Fitting an antibody to Gp62

Let's begin with an arginine. It sits on a helix of our target, Gp62, and offers a binder both a positive charge to pair with and a long side chain to lean against.

Here is the target: MSQFPERLKYLRKENLLTQKEIANLLNIQRVTYSHYETGRSQPSIDTLILLSNIFDCSIDYLVGISDNKKKV

And here is our starting antibody, a pair of heavy and light variable domains: VH: QVQLVQSGAEVKKPGASVKVSCKASGYSFRRYQLTWVRQAPGQGLEWMGWISPRFGMTNYAQRLQGRVTMTTDTSTSTAYMELRSLRSDDTAVYYCARLPPYAGDDDYDVENPWGQGTLVTVSS VL: DIQMTQSPSSLSASVGDRVTITCRASQSVYDDLNWYQQKPGKAPKLLISAASFLQSGVPSRFSGSGSGTDFTLTISSLQPDDFATYYCQQEVGSTTTFGQGTKLEIK

Here is the predicted structure of the unmutated complex.
């Protein structure tokens, strides 16, 4: 299992955003977003790109391959 | 303390436009989405749309597409709602509010401030 | 769009009564439903979020239940301050809708 659900939740809370606020930014239902944080489902590549931009972090950090947040 | 203070009542003729302001204080204006809701006399609440100051995004009720524009000025912590091509059935009290978003496991002692409302009367 | 239908449109009740107001969604809104109280000339006040989460400062006689399409607001023992209009609101997607309202009057 990837670290993505845990990192996603960490990044959202670090940015002081609710699940509803993030879901609005992604133009999805709050429950759909909630499943990303529990690991019940995984986002599309396009959604990962949006999340990387919202959090201003690298995709590698977001999916748990790297501990380095900086975008390349 | 969190406050939303709206501009004063307006009387307009059909075909005109109105722009209602909503000045926020007591919280980080950029961080929260702001919603506009209206209520015609003796009627229920009607959602008009929301705006995210931080991300510059809006979403409008389908019935109002093409007639409504929501904007913000983060330097003054003020949101604006403009409704064009006014009709008599646009007579209503217009509210701005920071509606509480649901987020599952988050702490939701979240304030739900509403502006005091702005009466817009459209009459010939 | 998701329609929210409240029942009843109005009701009369006495102080001390147990009151229930229902809200039905045209499709599942999960738990993404709020209840508001509004008194004449005032902005609405949030009572309950997430179908059942009671807000700070709201009396414990208010409760909410339900999920999916069917929701209930209950006032266990009606007080004089509770005469108002009540609205449900769904926020499951990026848009939202309110129910048409339920006016609660003193008998």
């Amino acid at each position: 299992m990837s670290q993505f659900p845990e990192r996603l939740k960490y990044l959202r809370k670090e940015n002081l955003l609710t699940q509803k606020e993030i879901a609005n930014l992604l133009n999805i239902q709050r429950v759909t977003y909630s499943h990303y944080e529990t690991g019940r489902s995984q986002p599309s590549i396009d959604t990962l790109i949006l999340l990387s931009n919202i959090f201003d972090c690298s995709i590698d950090y977001l999916v748990g391959i790297s501990d380095n947040k900086k975008k390349v | 303390q969190v406050q939303l203070v709206q501009s004063g009542a307006e009387v307009k003729k059909p075909g005109a436009s109105v722009k209602v302001s909503c000045k926020a204080s007591g919280y980080s204006f950029r961080r929260y989405q702001l919603t506009w809701v209206r209520q015609a006399p003796g009627q229920g609440l009607e959602w008009m749309g929301w705006i995210s100051p931080r991300f510059g995004m809006t979403n409008y009720a389908q019935r109002l597409q093409g007639r409504v524009t929501m904007t913000t000025d983060t330097s003054t912590s003020t949101a604006y709602m403009e409704l064009r091509s006014l009709r008599s059935d646009d007579t209503a009290v217009y509210y701005c509010a920071r509606l509480p978003p649901y987020a599952g496991d988050d702490d939701y002692d979240v304030e739900n401030p509403w502006g005091q409302g702005t009466l817009v009367t459209v009459s010939s | 769009d998701i329609q929210m239908t409240q029942s009843p449109s109005s009701l009369s009740a006495s102080v001390g009564d147990r009151v229930t107001i229902t809200c039905r969604a045209s499709q599942s809104v999960y738990d993404d439903l709020n209840w508001y109280q509004q008194k004449p000339g005032k902005a609405p006040k949030l009572l309950i979020s997430a179908a059942s989460f009671l807000q700070s400062g709201v009396p414990s006689r208010f409760s909410g239940s339900g999920s999916g399409t069917d929701f209930t607001l209950t006032i266990s023992s009606l007080q004089p301050d509770d005469f108002a209009t009540y609205y449900c609101q769904q926020e499951v997607g990026s848009t939202t809708t309110f129910g048409q309202g339920t006016k609660l009057e003193i008998k």

The structures are predictions and every verdict on binding is inferred from them, with nothing measured. Antibody residues carry H: for heavy or L: for light, and target residues have no prefix. Numbering runs sequentially along each chain and follows no antibody scheme.

Our arginine is R30, and at the start it lies against H:Y102 and forms a salt bridge with L:D32. Elsewhere, acidic residues of CDR-H3 face K9 and R12, CDR-H2 covers N24, L25 and I54, and H:R31 touches a loop at L16. We compare each candidate with the best design so far, which I'll call the template.

We start with H:Q33N, H:D106Y and L:V92I, and the prediction is unfavorable. In the template, H:Q33 in CDR-H1 hydrogen-bonds to N24, H:D106 in CDR-H3 pairs with R12, and L:V92 in CDR-L3 meets R30 backbone to backbone. The candidate has no reliable placement, so we can't read its contacts. A shorter amide or a lost charge could be responsible, but we can't separate the replacements.

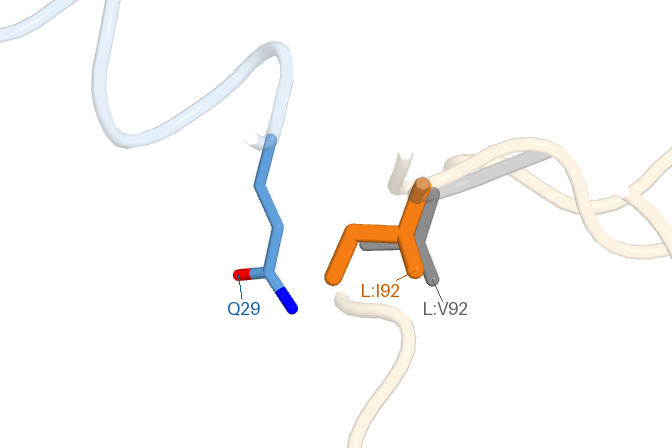
L:V92I near Q29, with the old side chain in gray, the new one in orange and target residues in blue, as in all the close-ups. Each close-up shows one of several predicted models, with close polar atoms joined by dashes; some don't hold up in repeat predictions, and the text doesn't count them.

With L:G93T in place, the target is predicted to be engaged better than by the template. This CDR-L3 position keeps its backbone hydrogen bond to K20. H:R54 gains a bond to the backbone of N15, while L:S94 loses one to N27. Threonine is less flexible than glycine and may steady the loop, though that is an inference. We carry it forward.

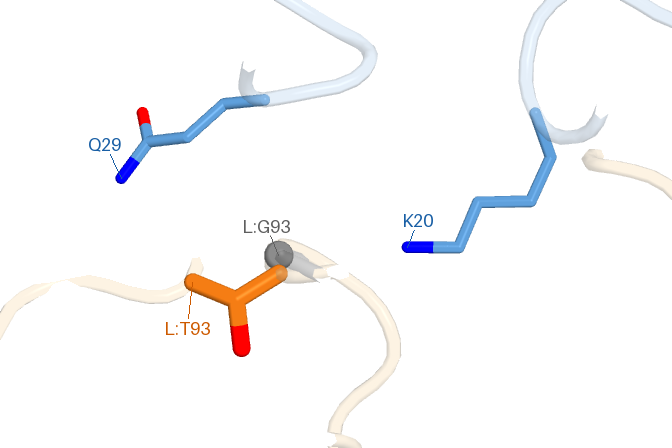
L:G93T with K20 and Q29.

For the candidate with H:D105Y and H:D106Q, we'd expect binding weaker than the template's. Here the template's H:D105 rests against Q19, while H:D106 bridges to R12, touches T18 and Q19, and bonds to the Q19 backbone. No dependable pose emerges for the candidate. Removing negative charge beside a basic helix is a plausible cause, as is the bulk of tyrosine.

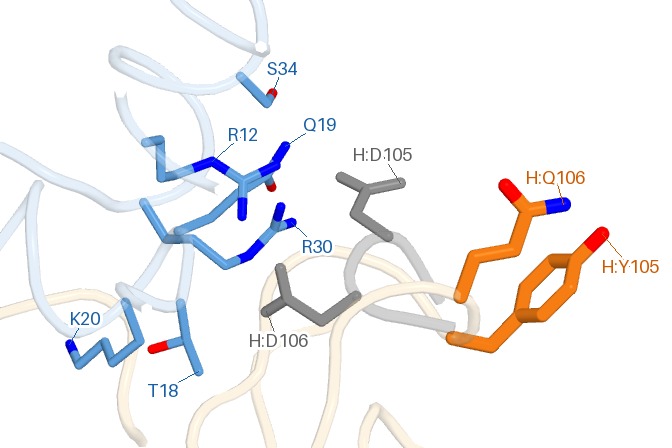
H:D105Y and H:D106Q laid onto the template's pose, with R12, T18, Q19, K20, R30 and S34.

Should the binder carry H:R31E, H:Q33Y and H:W50T, its predicted affinity falls sharply. In CDR-H1, H:R31 had contacted L16 and H:Q33 had hydrogen-bonded to E21 and N24; in CDR-H2, H:W50 had covered N24. We've reversed a charge, swapped an amide for a ring and removed a broad aromatic face. Any of these might hurt, and the candidate's position is too uncertain to say which.

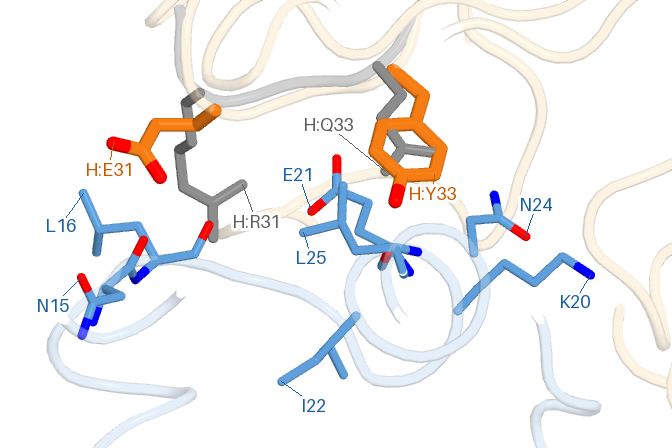
H:Q33Y and H:R31E laid onto the template's pose, with N15, L16, K20, E21, I22, N24 and L25.

Together, H:D105S and L:D32M seem to diminish predicted affinity greatly. In the template, H:D105 touches Q19 and L:D32, in CDR-L1, forms the salt bridge with R30. Methionine cannot supply that charge, which is a reasonable suspicion, but we have a second replacement and no trustworthy pose.

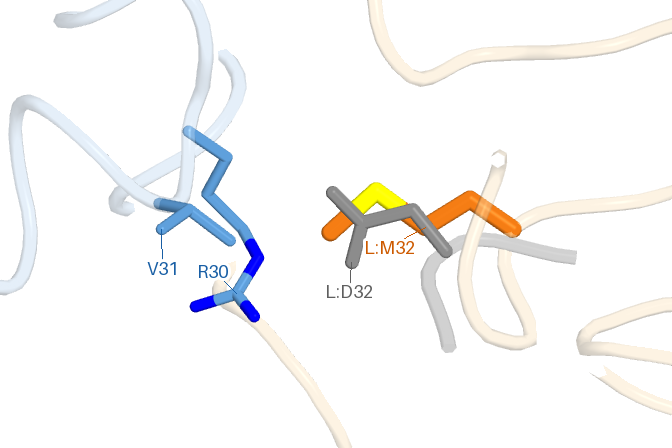
L:D32M with R30 and V31.

In this model, H:D105S with L:S94D appears to leave the binder much worse at binding the target. L:S94 in CDR-L3 had rested against N24, and aspartate puts a charge there. Again the complex is unresolved. Notice that this candidate shares H:D105S with the previous one, which casts suspicion on the serine without testing it alone.

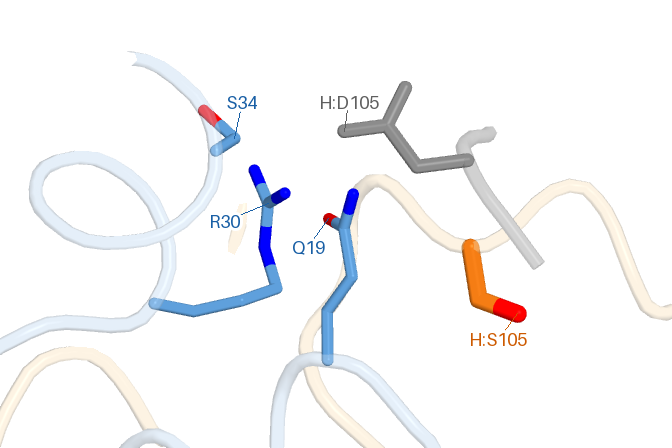
H:D105S laid onto the template's pose, with Q19, R30 and S34.

Next comes H:F55Y, and the prediction is essentially no effect. The CDR-H2 phenylalanine lies across L17, L25 and I54, a hydrophobic patch. Tyrosine keeps L25 and I54, gives up L17 and adds a hydrogen bond to the I54 backbone. The trade looks even, and we keep the phenylalanine.

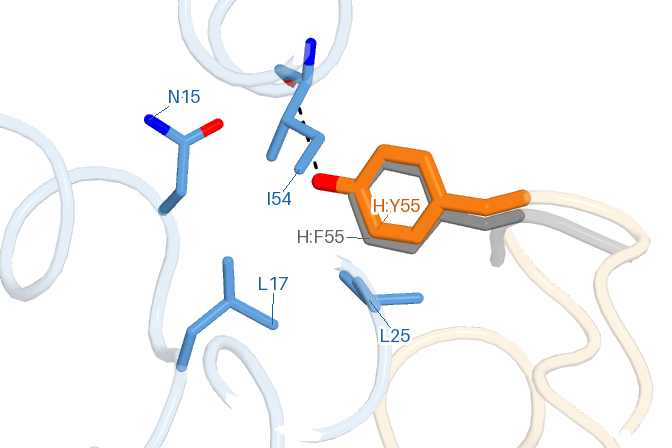
H:F55Y with N15, L17, L25 and I54.

With H:D107L in place, the modelled complex engages the target far better than the template does. This CDR-H3 aspartate only grazed K13, whereas leucine nestles against L16 and L17. Around it, H:R54 reaches L17 while losing a hydrogen bond to N15, H:D105 meets T18, and H:D106 meets K13. The likely lesson is that these target leucines suit a nonpolar partner, even with basic residues close by. This becomes the template.

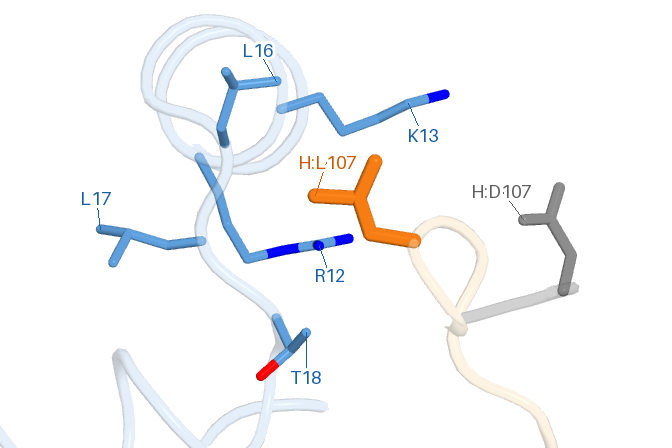
H:D107L, with the old binder laid onto the new pose, beside R12, K13, L16, L17 and T18.

For the candidate with H:Y32F, H:P101V and H:L107D, we'd expect binding much weaker than the template's. Either ring at H:32 only brushes E21. Valine at H:101 exchanges proline's contact with T18 for a backbone hydrogen bond to it and a contact with E21, while H:Q33 loses some of its hold on E21. The restored aspartate leaves L16 and L17 and finds no lasting partner. Given what leucine did alone, that reversal probably explains much of the loss.

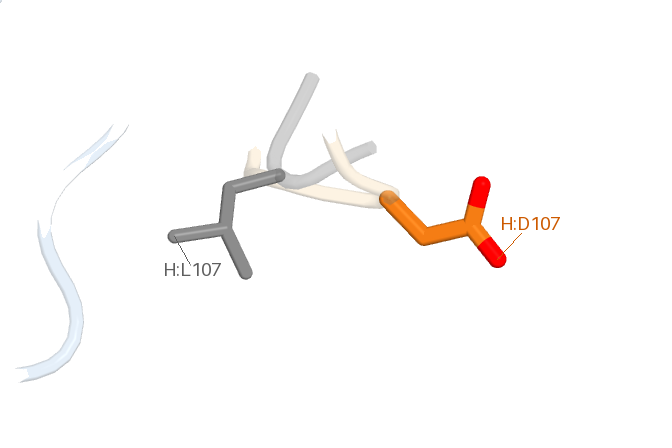
H:L107D, with the old binder laid onto the new pose and no target residue close enough to draw.

Should the binder carry H:D106E and L:V92A, its affinity is predicted to rise. The longer glutamate keeps the salt bridges to K9 and R12 and still touches K13, although it loses that salt bridge and approaches the like-charged E37. Alanine keeps the backbone bond to R30 and releases Q29, which L:T93 now contacts. L:D32 also settles against R30, and H:L107 reaches T18. A smaller residue may let CDR-L3 seat better, but the credit belongs to the pair, and both go forward.

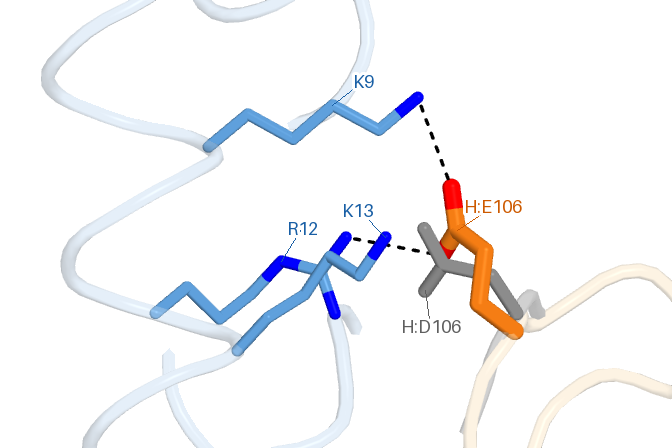
H:D106E with K9, R12 and K13.

H:R31S, H:Y102L and H:E106D seem to diminish the computed affinity greatly. Serine only skims L16, L17 and E21, where arginine lay against L16. Leucine at H:102 still touches R30 and adds K20, but lacks an aromatic face. Aspartate bridges to K13 and lets go of K9 and R12, and H:R54 and H:F55 both lose L17. Since aspartate reached K9 and R12 in an earlier template, its shorter length is unlikely to be the whole story.

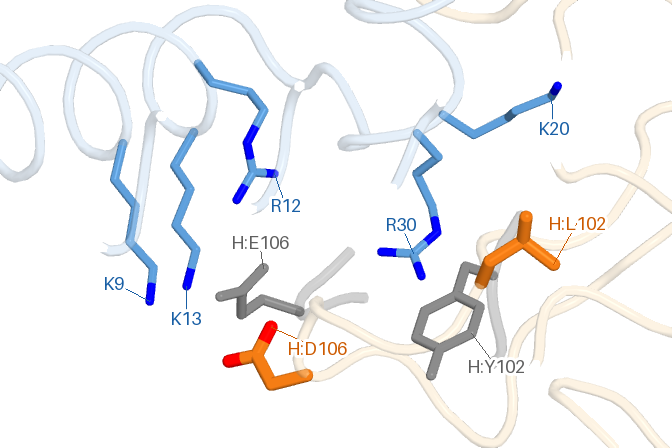
H:E106D and H:Y102L with K9, R12, K13, K20 and R30.

In this model, H:Y32H with H:P100L appears to leave the binder worse at binding the target. Histidine turns a faint contact with E21 into a hydrogen bond, and leucine also reaches E21, where proline had no regular partner. But H:P101 and H:D105 lose T18, and H:R54 loses L17. Perhaps the proline was holding CDR-H3 in shape; in any case, new contacts alone don't ensure a gain.

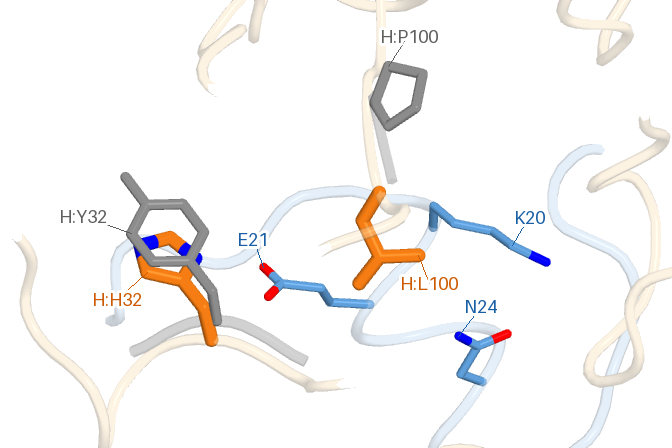
H:Y32H and H:P100L with K20, E21 and N24.

Now take H:A103P, H:G104K and L:Q55H, for which the prediction is favorable. None of these positions, in CDR-H3 and CDR-L2, contacts the target consistently before or after. Yet L:D31 gains a salt bridge with R30, and H:E106 no longer crowds E37. A change in loop shape could account for this, though the contacts don't tell us which replacement matters. All three enter the template.

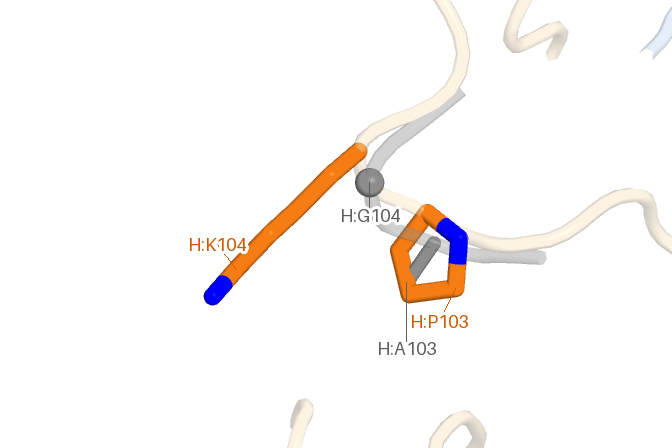
H:A103P and H:G104K, with no target residue close enough to draw.

With L:Y30F in place, the target is predicted to be engaged about as well as by the template. The CDR-L1 ring stays against V31 and picks up Q29, which L:T93 loses. The hydroxyl looks dispensable, but removing it gains nothing, so tyrosine stays.

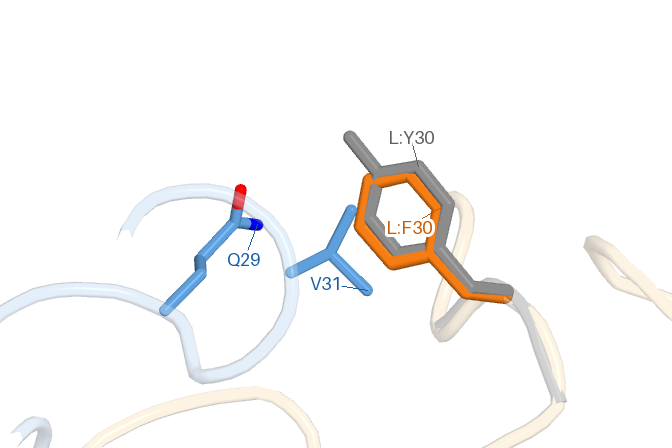
L:Y30F with Q29 and V31.

For the L:E91D candidate, we'd expect binding on par with the template's. Both acids at this CDR-L3 position lie against K20 and bond to it through their backbone. Aspartate adds a salt bridge with no evident benefit, perhaps because such pairs must compete with water. We keep glutamate.

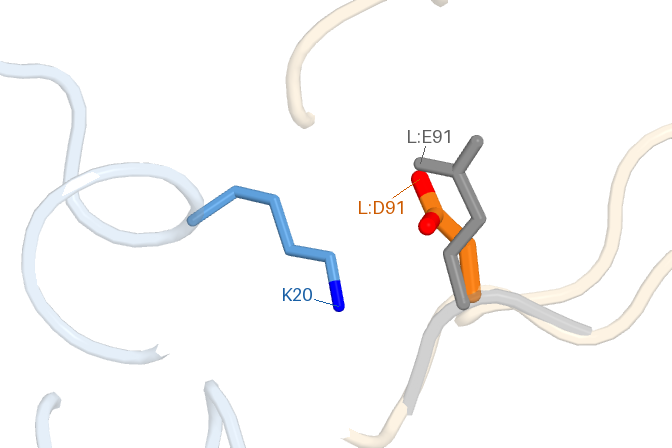
L:E91D with K20.

Should the binder carry H:F55P, its predicted affinity falls steeply. Proline retains L25 but loses L17 and I54. H:R54 loses its bond to the N15 backbone and H:E106 loses R12 and K13, and new contacts, including a salt bridge from H:R98 to E21, don't compensate. Since tyrosine was tolerated, this patch probably needs a large ring, and proline may also distort CDR-H2. The template stands.

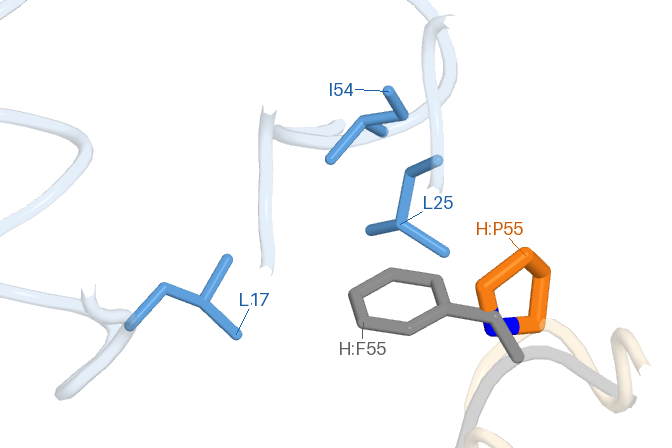
H:F55P with L17, L25 and I54.

Our best design, then, carries H:A103P, H:G104K, H:D106E, H:D107L, L:Q55H, L:V92A and L:G93T. It is predicted to bind far better than the start, with a confidently modelled interface.

Here is its sequence: VH: QVQLVQSGAEVKKPGASVKVSCKASGYSFRRYQLTWVRQAPGQGLEWMGWISPRFGMTNYAQRLQGRVTMTTDTSTSTAYMELRSLRSDDTAVYYCARLPPYPKDELYDVENPWGQGTLVTVSS VL: DIQMTQSPSSLSASVGDRVTITCRASQSVYDDLNWYQQKPGKAPKLLISAASFLHSGVPSRFSGSGSGTDFTLTISSLQPDDFATYYCQQEATSTTTFGQGTKLEIK

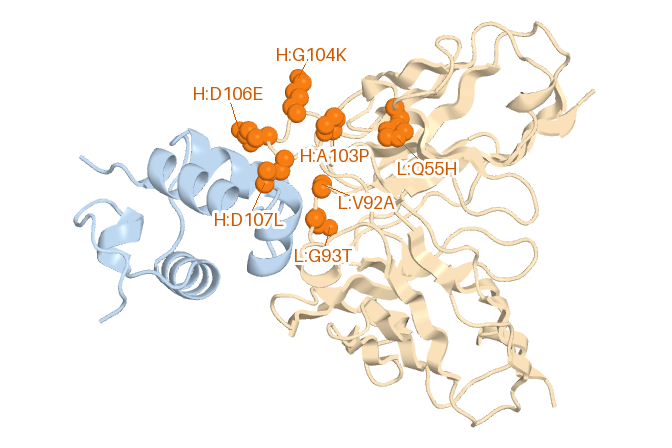
The whole final complex, with the target in pale blue, the binder in pale orange and side chains that differ from the start as orange spheres.

So what does Gp62 want from a binder? Most clearly, the predictions favor covering its hydrophobic residues, with leucine at H:107 against L16 and L17 and an aromatic ring at H:55 over L25 and I54. They also favor threonine over glycine at L:93, beside K20 and Q29.

The best model meets the basic residues with acids: H:D105 and H:E106 at the helix bearing K9 and R12, and L:D31 and L:D32 at R30. H:Y102 flanks that arginine, and the small L:A92 bonds to its backbone. H:R31 holds L16, while H:Q33 and H:W50 hold N24. These preferences are less certain, since none of those positions was changed alone.

The predictions leave room for either aromatic ring tried at H:55 and L:30, and either acid at L:91. They argue against aspartate at H:107 and proline at H:55, and, more tentatively, against stripping the acids at H:105, H:106 and L:32 or replacing the prolines at H:100 and H:101.